A phenylalanine in a strand of the target, a bacterial ABM domain-containing protein, lies at the heart of the binding site. It belongs to a hydrophobic patch bordered by arginines and a glycine-rich loop.

Target sequence: MADSGVYVFERVQGPGRTSREVHDATRSTVQSELDACGGHLWGEFNGLFGVGSNERFVVSWVPEDALEGTSLMWSSAPDIAVLERHVLVPTVRPSSPQPLSEPGLYVFRFFVVDNVSVDEVTRLSQEAWTTFEATSDYRAEPKALFCQADRDAERGVMLLVTWYDGFGSWETSRQPAPAARENFLRRHELTHGTIAYATRLVIGEP

Starting sequence of the 69-residue minibinder: NEDEEFYKTIFELLYDFLGDKELAEQLIKIAKSLGDGETRSLEHDGWKFTVSYSAKKNTYYINIKRADD

Backbone model:
Amino acid sequence: MADSGVYVFERVQGPGRTSREVHDATRSTVQSELDACGGHLWGEFNGLFGVGSNERFVVSWVPEDALEGTSLMWSSAPDIAVLERHVLVPTVRPSSPQPLSEPGLYVFRFFVVDNVSVDEVTRLSQEAWTTFEATSDYRAEPKALFCQADRDAERGVMLLVTWYDGFGSWETSRQPAPAARENFLRRHELTHGTIAYATRLVIGEP
Amino acid sequence: NEDEEFYKTIFELLYDFLGDKELAEQLIKIAKSLGDGETRSLEHDGWKFTVSYSAKKNTYYINIKRADD
């Protein structure tokens, strides 16, 4: 397959009051490390809700054999802290590791699930998307549903990344069509906890 | 200065996201009023916005949820 690699999600905090230092390190040091190992940024995200003012989400794709080196990508950027890190693989989306490029709101939703439930969470989500995406009431697209690369433990993390054209669409999507809503409720029953963050994809300038 | 640039940056992100200049201005006013560990909220169009500050982390957080909670 063309995507024989993994995704690395990192919640990263800079030393200042803003996230400028995170952005600078991402587009210099981290970019260089990724280029050197054949990986690339999948996306860098400014936090809007739930993410601190000096934090960003940084998601990278790397070949599997480069994964071990990624734990040190931030080591030459002093005073940058990695607050949270997940090594992820896609379930049904994305189908390729092409970097995100569409401007808009990206909602990161983390699920804590029993790892045996990953397939059912995936099935419920994929089924719901047939109506969730088809409506004319809002514009939204699930860009990714990830699970942990290592599923040996009883519990693990899944990550859903959904694009919206803006807050209005996100607000309206909270009342999806009944069939999608039913599946989202059943999915929720399979989780031990969920948390969502609203972000914007960084395009060019910080 | 750095304080003004910080709040301008956050304002621009909020305004771009929310499409509501007055709401973004109100959230910034709240952020400016917070001391360490303090939390303040406002409600707008059925949503509750909660702003908090942590001096230890040197960070502001804004959270949003439905106001009927």
């Amino acid at each position: 397959m063309a995507d024989s690699g993994v995704y690395v999600f990192e919640r990263v905090q800079g030393p200042g009051r803003t996230s400028r230092e995170v952005h600078d390190a991402t587009r210099s040091t981290v970019q260089s490390e990724l280029d050197a190992c054949g990986g690339h940024l999948w996306g860098e995200f400014n936090g809007l809700f739930g993410v601190g003012s000096n934090e960003r989400f940084v998601v990278s794709w790397v070949p599997e054999d480069a994964l071990e080196g990624t734990s040190l990508m931030w080591s030459s950027a002093p005073d940058i802290a990695v607050l949270e890190r997940h090594v992820l693989v896609p379930t049904v989306r994305p189908s390729s590791p092409q970097p995100l490029s569409e401007p808009g709101l990206y909602v990161f939703r983390f699920f804590v699930v029993d790892n045996v439930s990953v397939d059912e969470v995936t099935r419920l989500s994929q089924e719901a998307w047939t109506t969730f995406e088809a409506t004319s009431d809002y514009r939204a697209e699930p860009k990714a549903l990830f699970c942990q690369a290592d599923r040996d433990a009883e519990r693990g993390v899944m990550l859903l990344v959904t694009w919206y054209d803006g807050f209005g669409s996100w607000e309206t999507s909270r009342q999806p069509a009944p069939a999608a809503r039913e599946n989202f409720l059943r999915r929720h029953e399979l989780t031990h906890g969920t948390i969502a963050y609203a972000t914007r994809l960084v395009i060019g300038e910080p | 200065n750095e304080d003004e640039e910080f709040y301008k940056t956050i304002f621009e992100l909020l305004y771009d996201f929310l499409g509501d200049k007055e709401l973004a201005e109100q959230l910034i006013k709240i952020a400016k009023s917070l001391g360490d560990g303090e939390t303040r909220s406002l409600e707008h169009d059925g949503w509750k916005f909660t702003v908090s500050y942590s001096a230890k982390k040197n960070t502001y957080y804004i959270n949003i949820k439905r106001a009927d909670d």

All structures and binding outcomes here are computed predictions, and none has been tested at the bench. Residues belong to the binder unless marked as the target's.

At the start, Leu14 and Phe17 of helix 1, Phe49 of strand 2, and Ile62 and Ile64 of strand 3 surround that phenylalanine, target Phe49. Strand 3 also pairs its backbone with target Gly50 and Ser53, while Asp3 and Asp16 form salt bridges with target Arg17 and Arg200, respectively. Each trial modifies the running best, initially this design, and is compared with it.

## Trial 1: D16N+I62L

Asp16 holds target Arg200 through a salt bridge and a backbone hydrogen bond, and Ile62 rests against target Phe49. With D16N+I62L, predicted binding is reduced, and the pair is dropped. Asn16 merely lies against the arginine. Leu62 keeps its predecessor's contacts, but Leu14 loses target Phe49. The cost may come from the missing charge or from leucine's different branching, which could disturb the hydrophobic cluster.

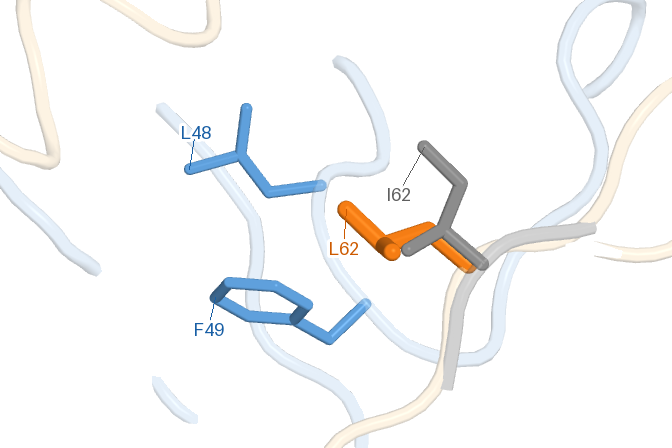
I62L beside target Leu48 and Phe49, with the old side chain in gray, the new one in orange and target residues in blue. Here and below, any dashes link polar atoms that lie close in one sampled model; the text counts only contacts that most of the models share.

## Trial 2: W47F+I64L

Trp47, in strand 2, contacts target Phe167 and hydrogen-bonds to target Glu171, while Ile64 meets target Phe49, Phe167 and Trp170. W47F+I64L leaves predicted binding essentially unchanged and is not adopted. Phe47 gives up the hydrogen bond but reaches target Trp170, Leu64 keeps the same partners, and Leu13 leaves target Leu48. Hydrophobic coverage seems to matter more here than that particular bond.

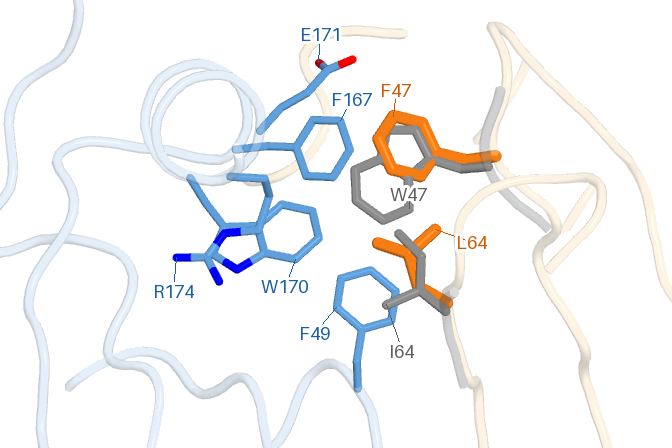
W47F+I64L with target Phe49, Phe167, Trp170 and Glu171.

## Trial 3: L18F+Y60M

Leu18, in helix 1, touches target Phe167, and Tyr60, in strand 3, bonds through its backbone to target Ser53. L18F+Y60M is predicted to be harmless but brings no gain, so the starting design stays. The larger Phe18 also reaches target Phe49. Met60 preserves the backbone bonds, and its long, nonpolar side chain may be an adequate substitute for the ring.

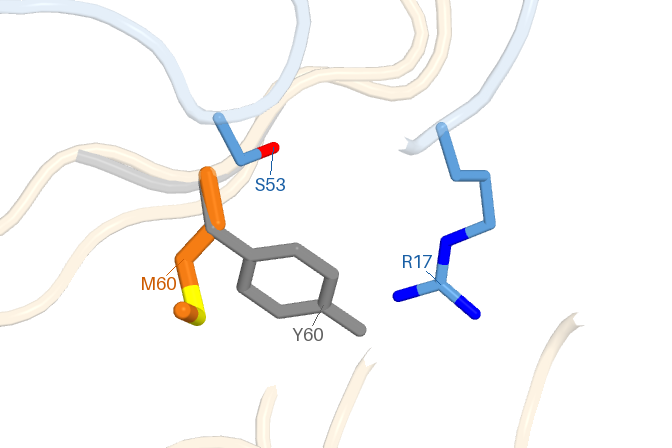
Y60M near target Arg17 and Ser53.

## Trial 4: F6V+I62V

Phe6, in helix 1, lies against target Arg17, Thr18 and Ser53, while Ile62 contacts target Phe49 and pairs with target Gly50. F6V+I62V greatly improves predicted binding and becomes the running best.

Val6 loses only target Ser53, and Val62 keeps its partners. Along the helix, Thr9 gains target Thr18, Ile10 gains target Ser53, and Leu13 moves from target Leu48 to target Asn46. Meanwhile, Leu14 loses target Phe49, and Asn58 its bond to target Gly16. Smaller side chains may let the helix settle more favorably, although the effects of the two valines cannot be separated.

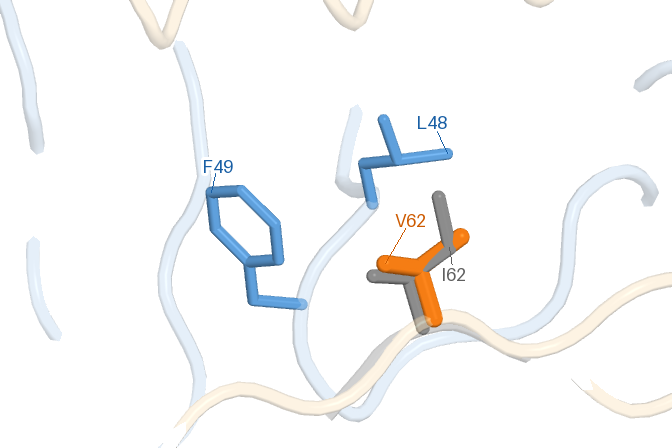
I62V next to target Leu48 and Phe49.

## Trial 5: V6K+K57E

Val6 touches target Arg17 and Thr18, and the backbone of Lys57, in the loop before strand 3, bonds to target Asn54. The predicted effect of V6K+K57E is strongly negative. Glu57 adds a hydrogen bond to target Gln13, but Lys6 only grazes target Thr18. Asp3 loses its salt bridge, and Phe17 loses target Phe49. A positive charge beside target Arg17 plausibly unsettles the helix.

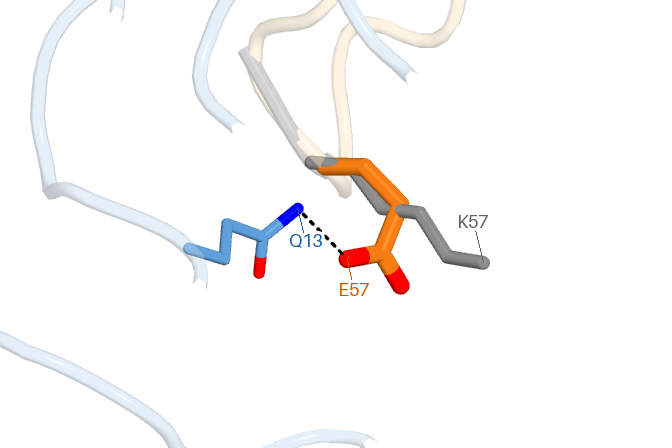
K57E with target Gln13.

## Trial 6: N58I+V62L

Asn58, at the start of strand 3, hydrogen-bonds to the backbone of target Pro15 and leans on target Arg17, while Val62 meets target Phe49. The N58I+V62L design ranks far lower. Ile58 has no polar side chain and loses the bond to target Pro15. Leu62 adds target Leu48, and Arg66 gains a salt bridge with target Glu171, but these apparently cannot offset the lost bond, crowding at position 62, or both.

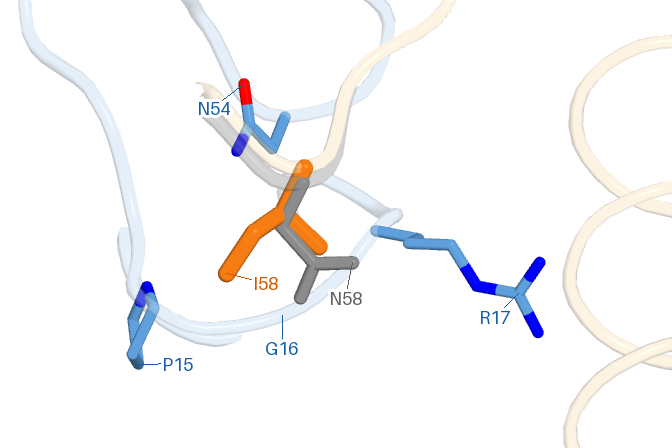
N58I among target Pro15, Gly16, Arg17 and Asn54.

## Trial 7: D16Q+Y53E

Asp16 pairs its charge with target Arg200, whereas Tyr53, in strand 2, only brushes target Arg17. Predicted binding is sharply reduced by D16Q+Y53E. Gln16 stays against its arginine without a salt bridge, and Glu53 forms a new one with target Arg17. Thr9 loses target Thr18 as Leu13 regains target Leu48. The new charge pair may be poor compensation for removing an aromatic residue well suited to a strand, though Gln16 could also contribute.

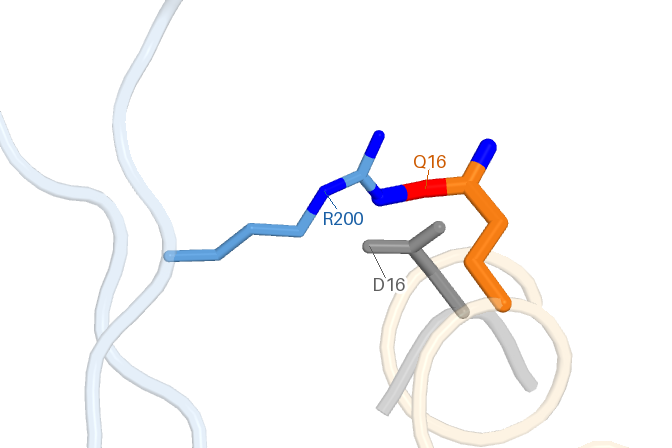
D16Q beside target Arg200.

## Trial 8: L13Y+V62L

Leu13 sits against target Asn46, and Val62 against target Phe49. L13Y+V62L is predicted to be harmful. Tyr13 hydrogen-bonds to target Asn46 and extends to target Arg200, where Asp16 loses its close packing. Leu62 has the same partners as valine. The ring may intrude on its neighbor, but leucine at position 62, now a recurring feature of lower-ranked designs, is an equally plausible cause.

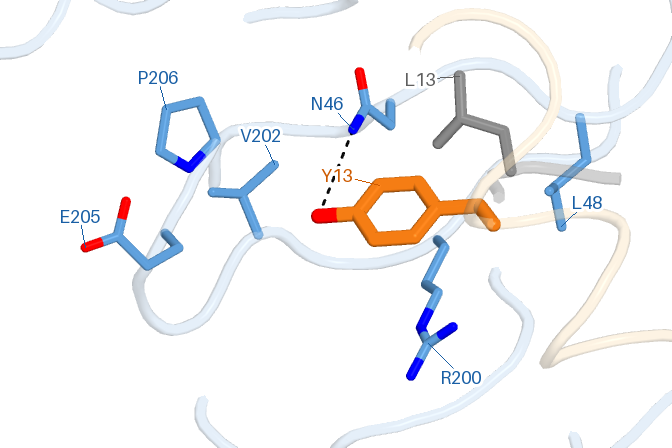
L13Y with target Asn46, Leu48 and Arg200.

## Trial 9: L14V+N63L

Leu14 contacts target Leu48, while Asn63, in strand 3, scarcely reaches target Gly50. L14V+N63L ranks lower than the running best. Val14 has no lasting contact with the target, and Leu63 remains peripheral. Thr9, Ile10 and Leu13 lose the contacts gained in trial 4, which suggests that leucine's length at position 14 helps seat the helix.

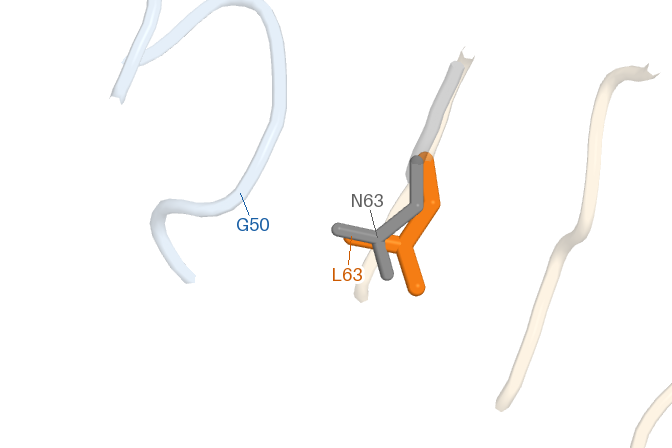
N63L near target Gly50.

## Trial 10: Y60Q+V62N

Tyr60 and Val62 pair their backbones with target Ser53 and Gly50, and the valine also covers target Phe49. Y60Q+V62N has a large negative predicted effect. The pairing survives, but Asn62 leaves the phenylalanine, and contacts near the start of helix 1 rearrange. A polar amide is probably a poor match for the hydrophobic patch, and Gln60 may add to the cost.

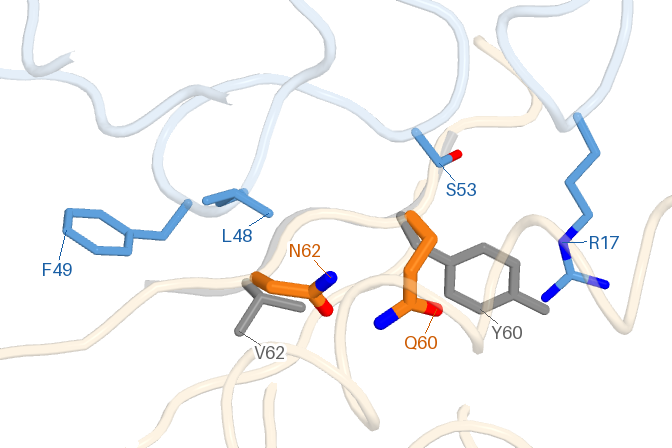
Y60Q+V62N with target Arg17, Leu48, Phe49 and Ser53.

## Trial 11: Y60H+R66H

Tyr60 bonds to target Ser53, and Arg66, farther along strand 3, makes only glancing contact with target Glu171. With Y60H+R66H, predicted binding is much reduced. His60 retains the backbone bonds, His66 skims target Arg174, and Tyr7 and Asn58 even gain hydrogen bonds to the target. These contacts do not explain the result.

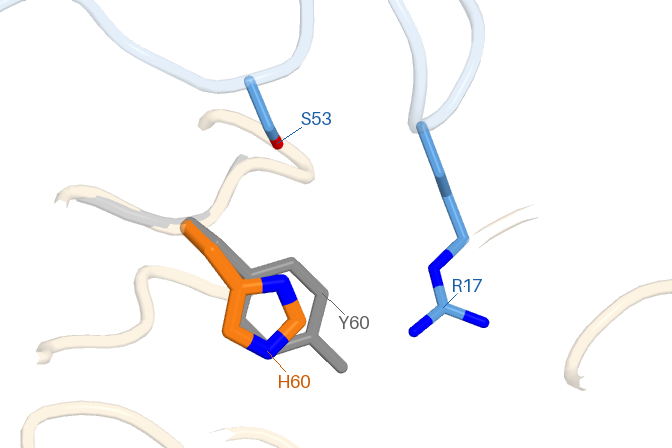
Y60H beside target Arg17 and Ser53.

## Trial 12: I10L+T59A

Ile10, in helix 1, rests on target Ser53, and Thr59, in strand 3, hydrogen-bonds to target Ser53 and Asn54. I10L+T59A is predicted to be helpful, and both changes join F6V+I62V in the running best.

Leu10 hardly touches the serine, Thr9 loses target Thr18, and Ala59 trades the threonine's bonds for contact with target Gly52. Nearby, Tyr53 and Asn58 gain hydrogen bonds to target Arg17, and Asn58 also bonds to the backbone of target Gly16. The small alanine may let its neighbors fit the target's loops better, but neither change is tested alone.

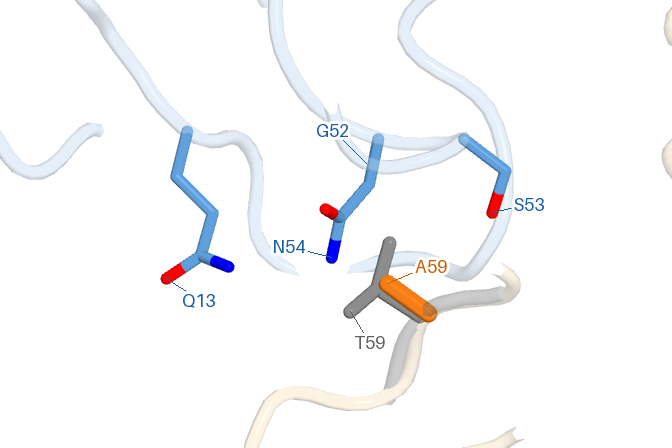
T59A among target Gln13, Gly52, Ser53 and Asn54.

## Trial 13: L13N+N63Q

Leu13 contacts target Asn46, and Asn63 lies at the fringe of target Phe49 and Gly50. Predicted binding is about the same with L13N+N63Q, which is not carried forward. Asn13 hydrogen-bonds to target Asn46 and touches target Leu48, while Gln63 stays marginal. Position 13 appears to straddle polar and nonpolar surface, which may be why an amide is tolerated.

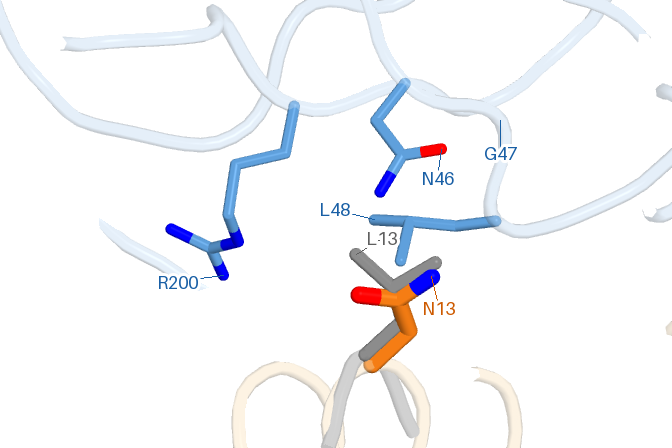
L13N with target Asn46, Gly47, Leu48 and Arg200.

## Trial 14: L13V+Y53E

Leu13 meets target Asn46, and Tyr53 now both lies against target Arg17 and hydrogen-bonds to it. For L13V+Y53E, the predicted effect is negative. Val13 switches to target Leu48, and Glu53 replaces the tyrosine's contacts with a salt bridge. Together with trial 7, this suggests that the ring is worth more here than a complementary charge, although Glu53 has a companion change each time.

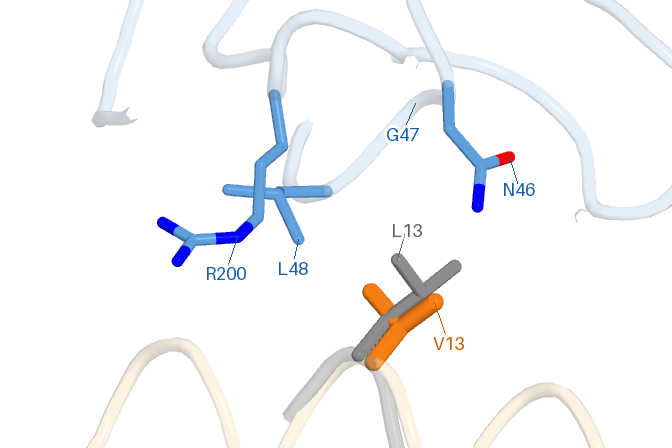
L13V near target Asn46, Gly47, Leu48 and Arg200.

## Trial 15: D16V+K57Q

Asp16 forms its salt bridge with target Arg200, and the Lys57 backbone bonds to target Gln13 and Asn54. D16V+K57Q ranks about level with the running best, which stays in place. Val16 still touches the arginine, and Gln57 adds a side-chain hydrogen bond to target Gln13. Either the salt bridge contributes little, or the new residues make up for its loss.

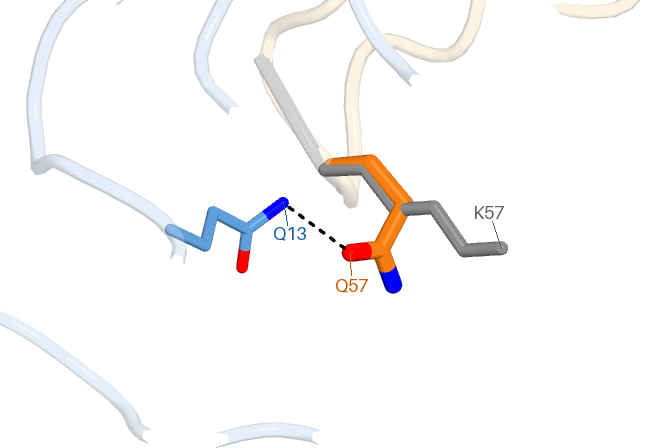
K57Q beside target Gln13.

## Trial 16: V62L+R66Y

Val62 covers target Phe49, and Arg66 now forms a salt bridge with target Glu171. V62L+R66Y reduces predicted binding. Leu62 keeps the same partners, while Tyr66 exchanges the salt bridge for contact with target Arg174. Tyr53 and Asn58 lose the hydrogen bonds gained in trial 12, so a bulkier residue may shift the strands enough to affect their far end.

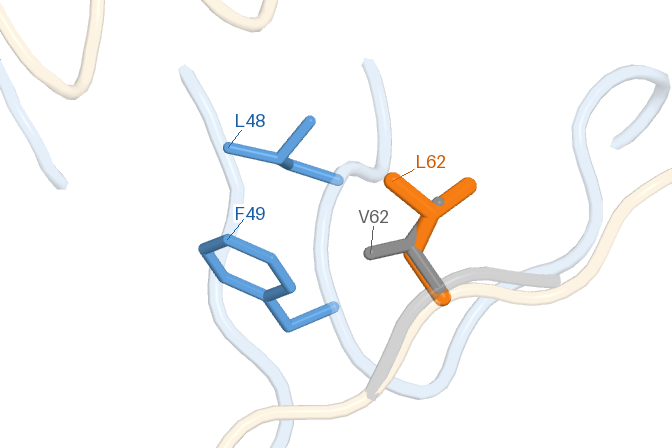
V62L with target Leu48 and Phe49.

## Trial 17: L14D+Y60F

Leu14 nestles against target Leu48 and Phe49, and Tyr60 pairs with target Ser53. L14D+Y60F is predicted to be very harmful. Phe60 keeps the backbone bonds and adds packing against the serine, but Asp14 makes no stable target contact. Leu13 loses target Asn46, Asp16 its salt bridge, and Phe17 target Phe167. A carboxylate facing the hydrophobic patch likely displaces the helix, though a cost from removing the tyrosine hydroxyl cannot be excluded.

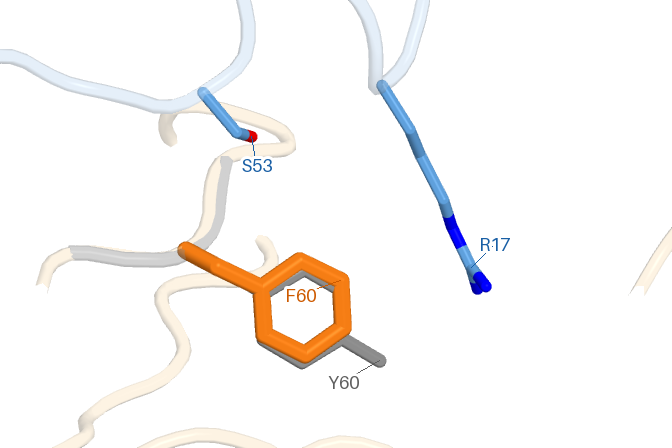
Y60F next to target Arg17 and Ser53.

## Trial 18: L14I+K57F

Leu14 spans target Leu48 and Phe49, while Lys57 engages target Gln13 and Asn54 through its backbone. The design with L14I+K57F ranks lower. Ile14 reaches only target Leu48, and the Phe57 ring adds no contact. Phe17 moves from target Phe167 to target Ala198 and Thr199. As with valine in trial 9, branching close to the backbone at position 14 may alter how the helix sits.

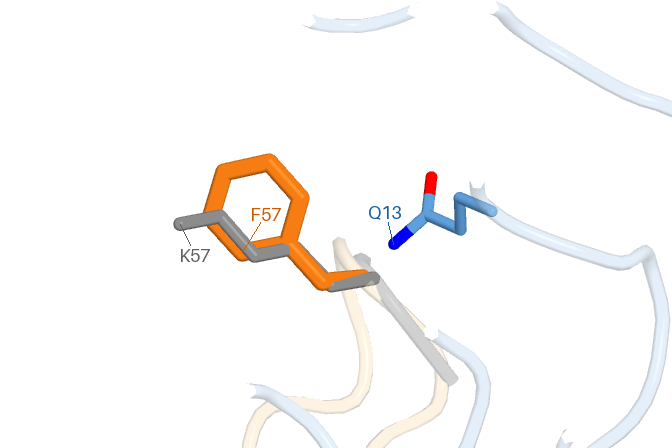
K57F near target Gln13.

## The final design

The best design overall comes from trial 12 and carries F6V+I10L+T59A+I62V. It ranks far higher than the start, and its interface is predicted with confidence.

Final sequence: NEDEEVYKTLFELLYDFLGDKELAEQLIKIAKSLGDGETRSLEHDGWKFTVSYSAKKNAYYVNIKRADD

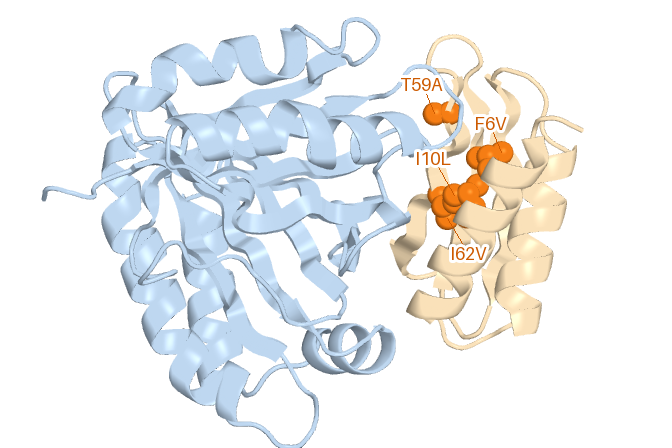
The whole final complex, with the target in pale blue, the binder in pale orange and the side chains that differ from the start as orange spheres.

## What the target wants

The predictions favor a hydrophobic cluster over target Leu48, Phe49 and Phe167, supplied by binder Leu14, Phe17, Leu18, Trp47, Phe49, Val62 and Ile64, beside a strand paired with target Gly50 and Ser53. Because the changes come in pairs, preferences at single positions are inferences. Leucine fares best at position 14 and compact valine at 62, while 18, 47 and 64 accept other hydrophobic residues. Near target Arg17 and Gly52, the favored arrangement combines small side chains at binder positions 6 and 59 with polar contacts from Asp3, Tyr53 and Asn58. Asp16 and Arg66 supply flanking salt bridges, although the former can be replaced.

The predictions disfavor polar residues at binder positions 14 and 62, valine or isoleucine at 14, and leucine at 62. Designs with lysine at 6, glutamate at 53 or isoleucine at 58 also rank lower, and Tyr60 is safest retained, since only methionine replaces it without a predicted loss. Overall, the computed rankings reward side chains of fitting size and shape more reliably than an added hydrogen bond or salt bridge.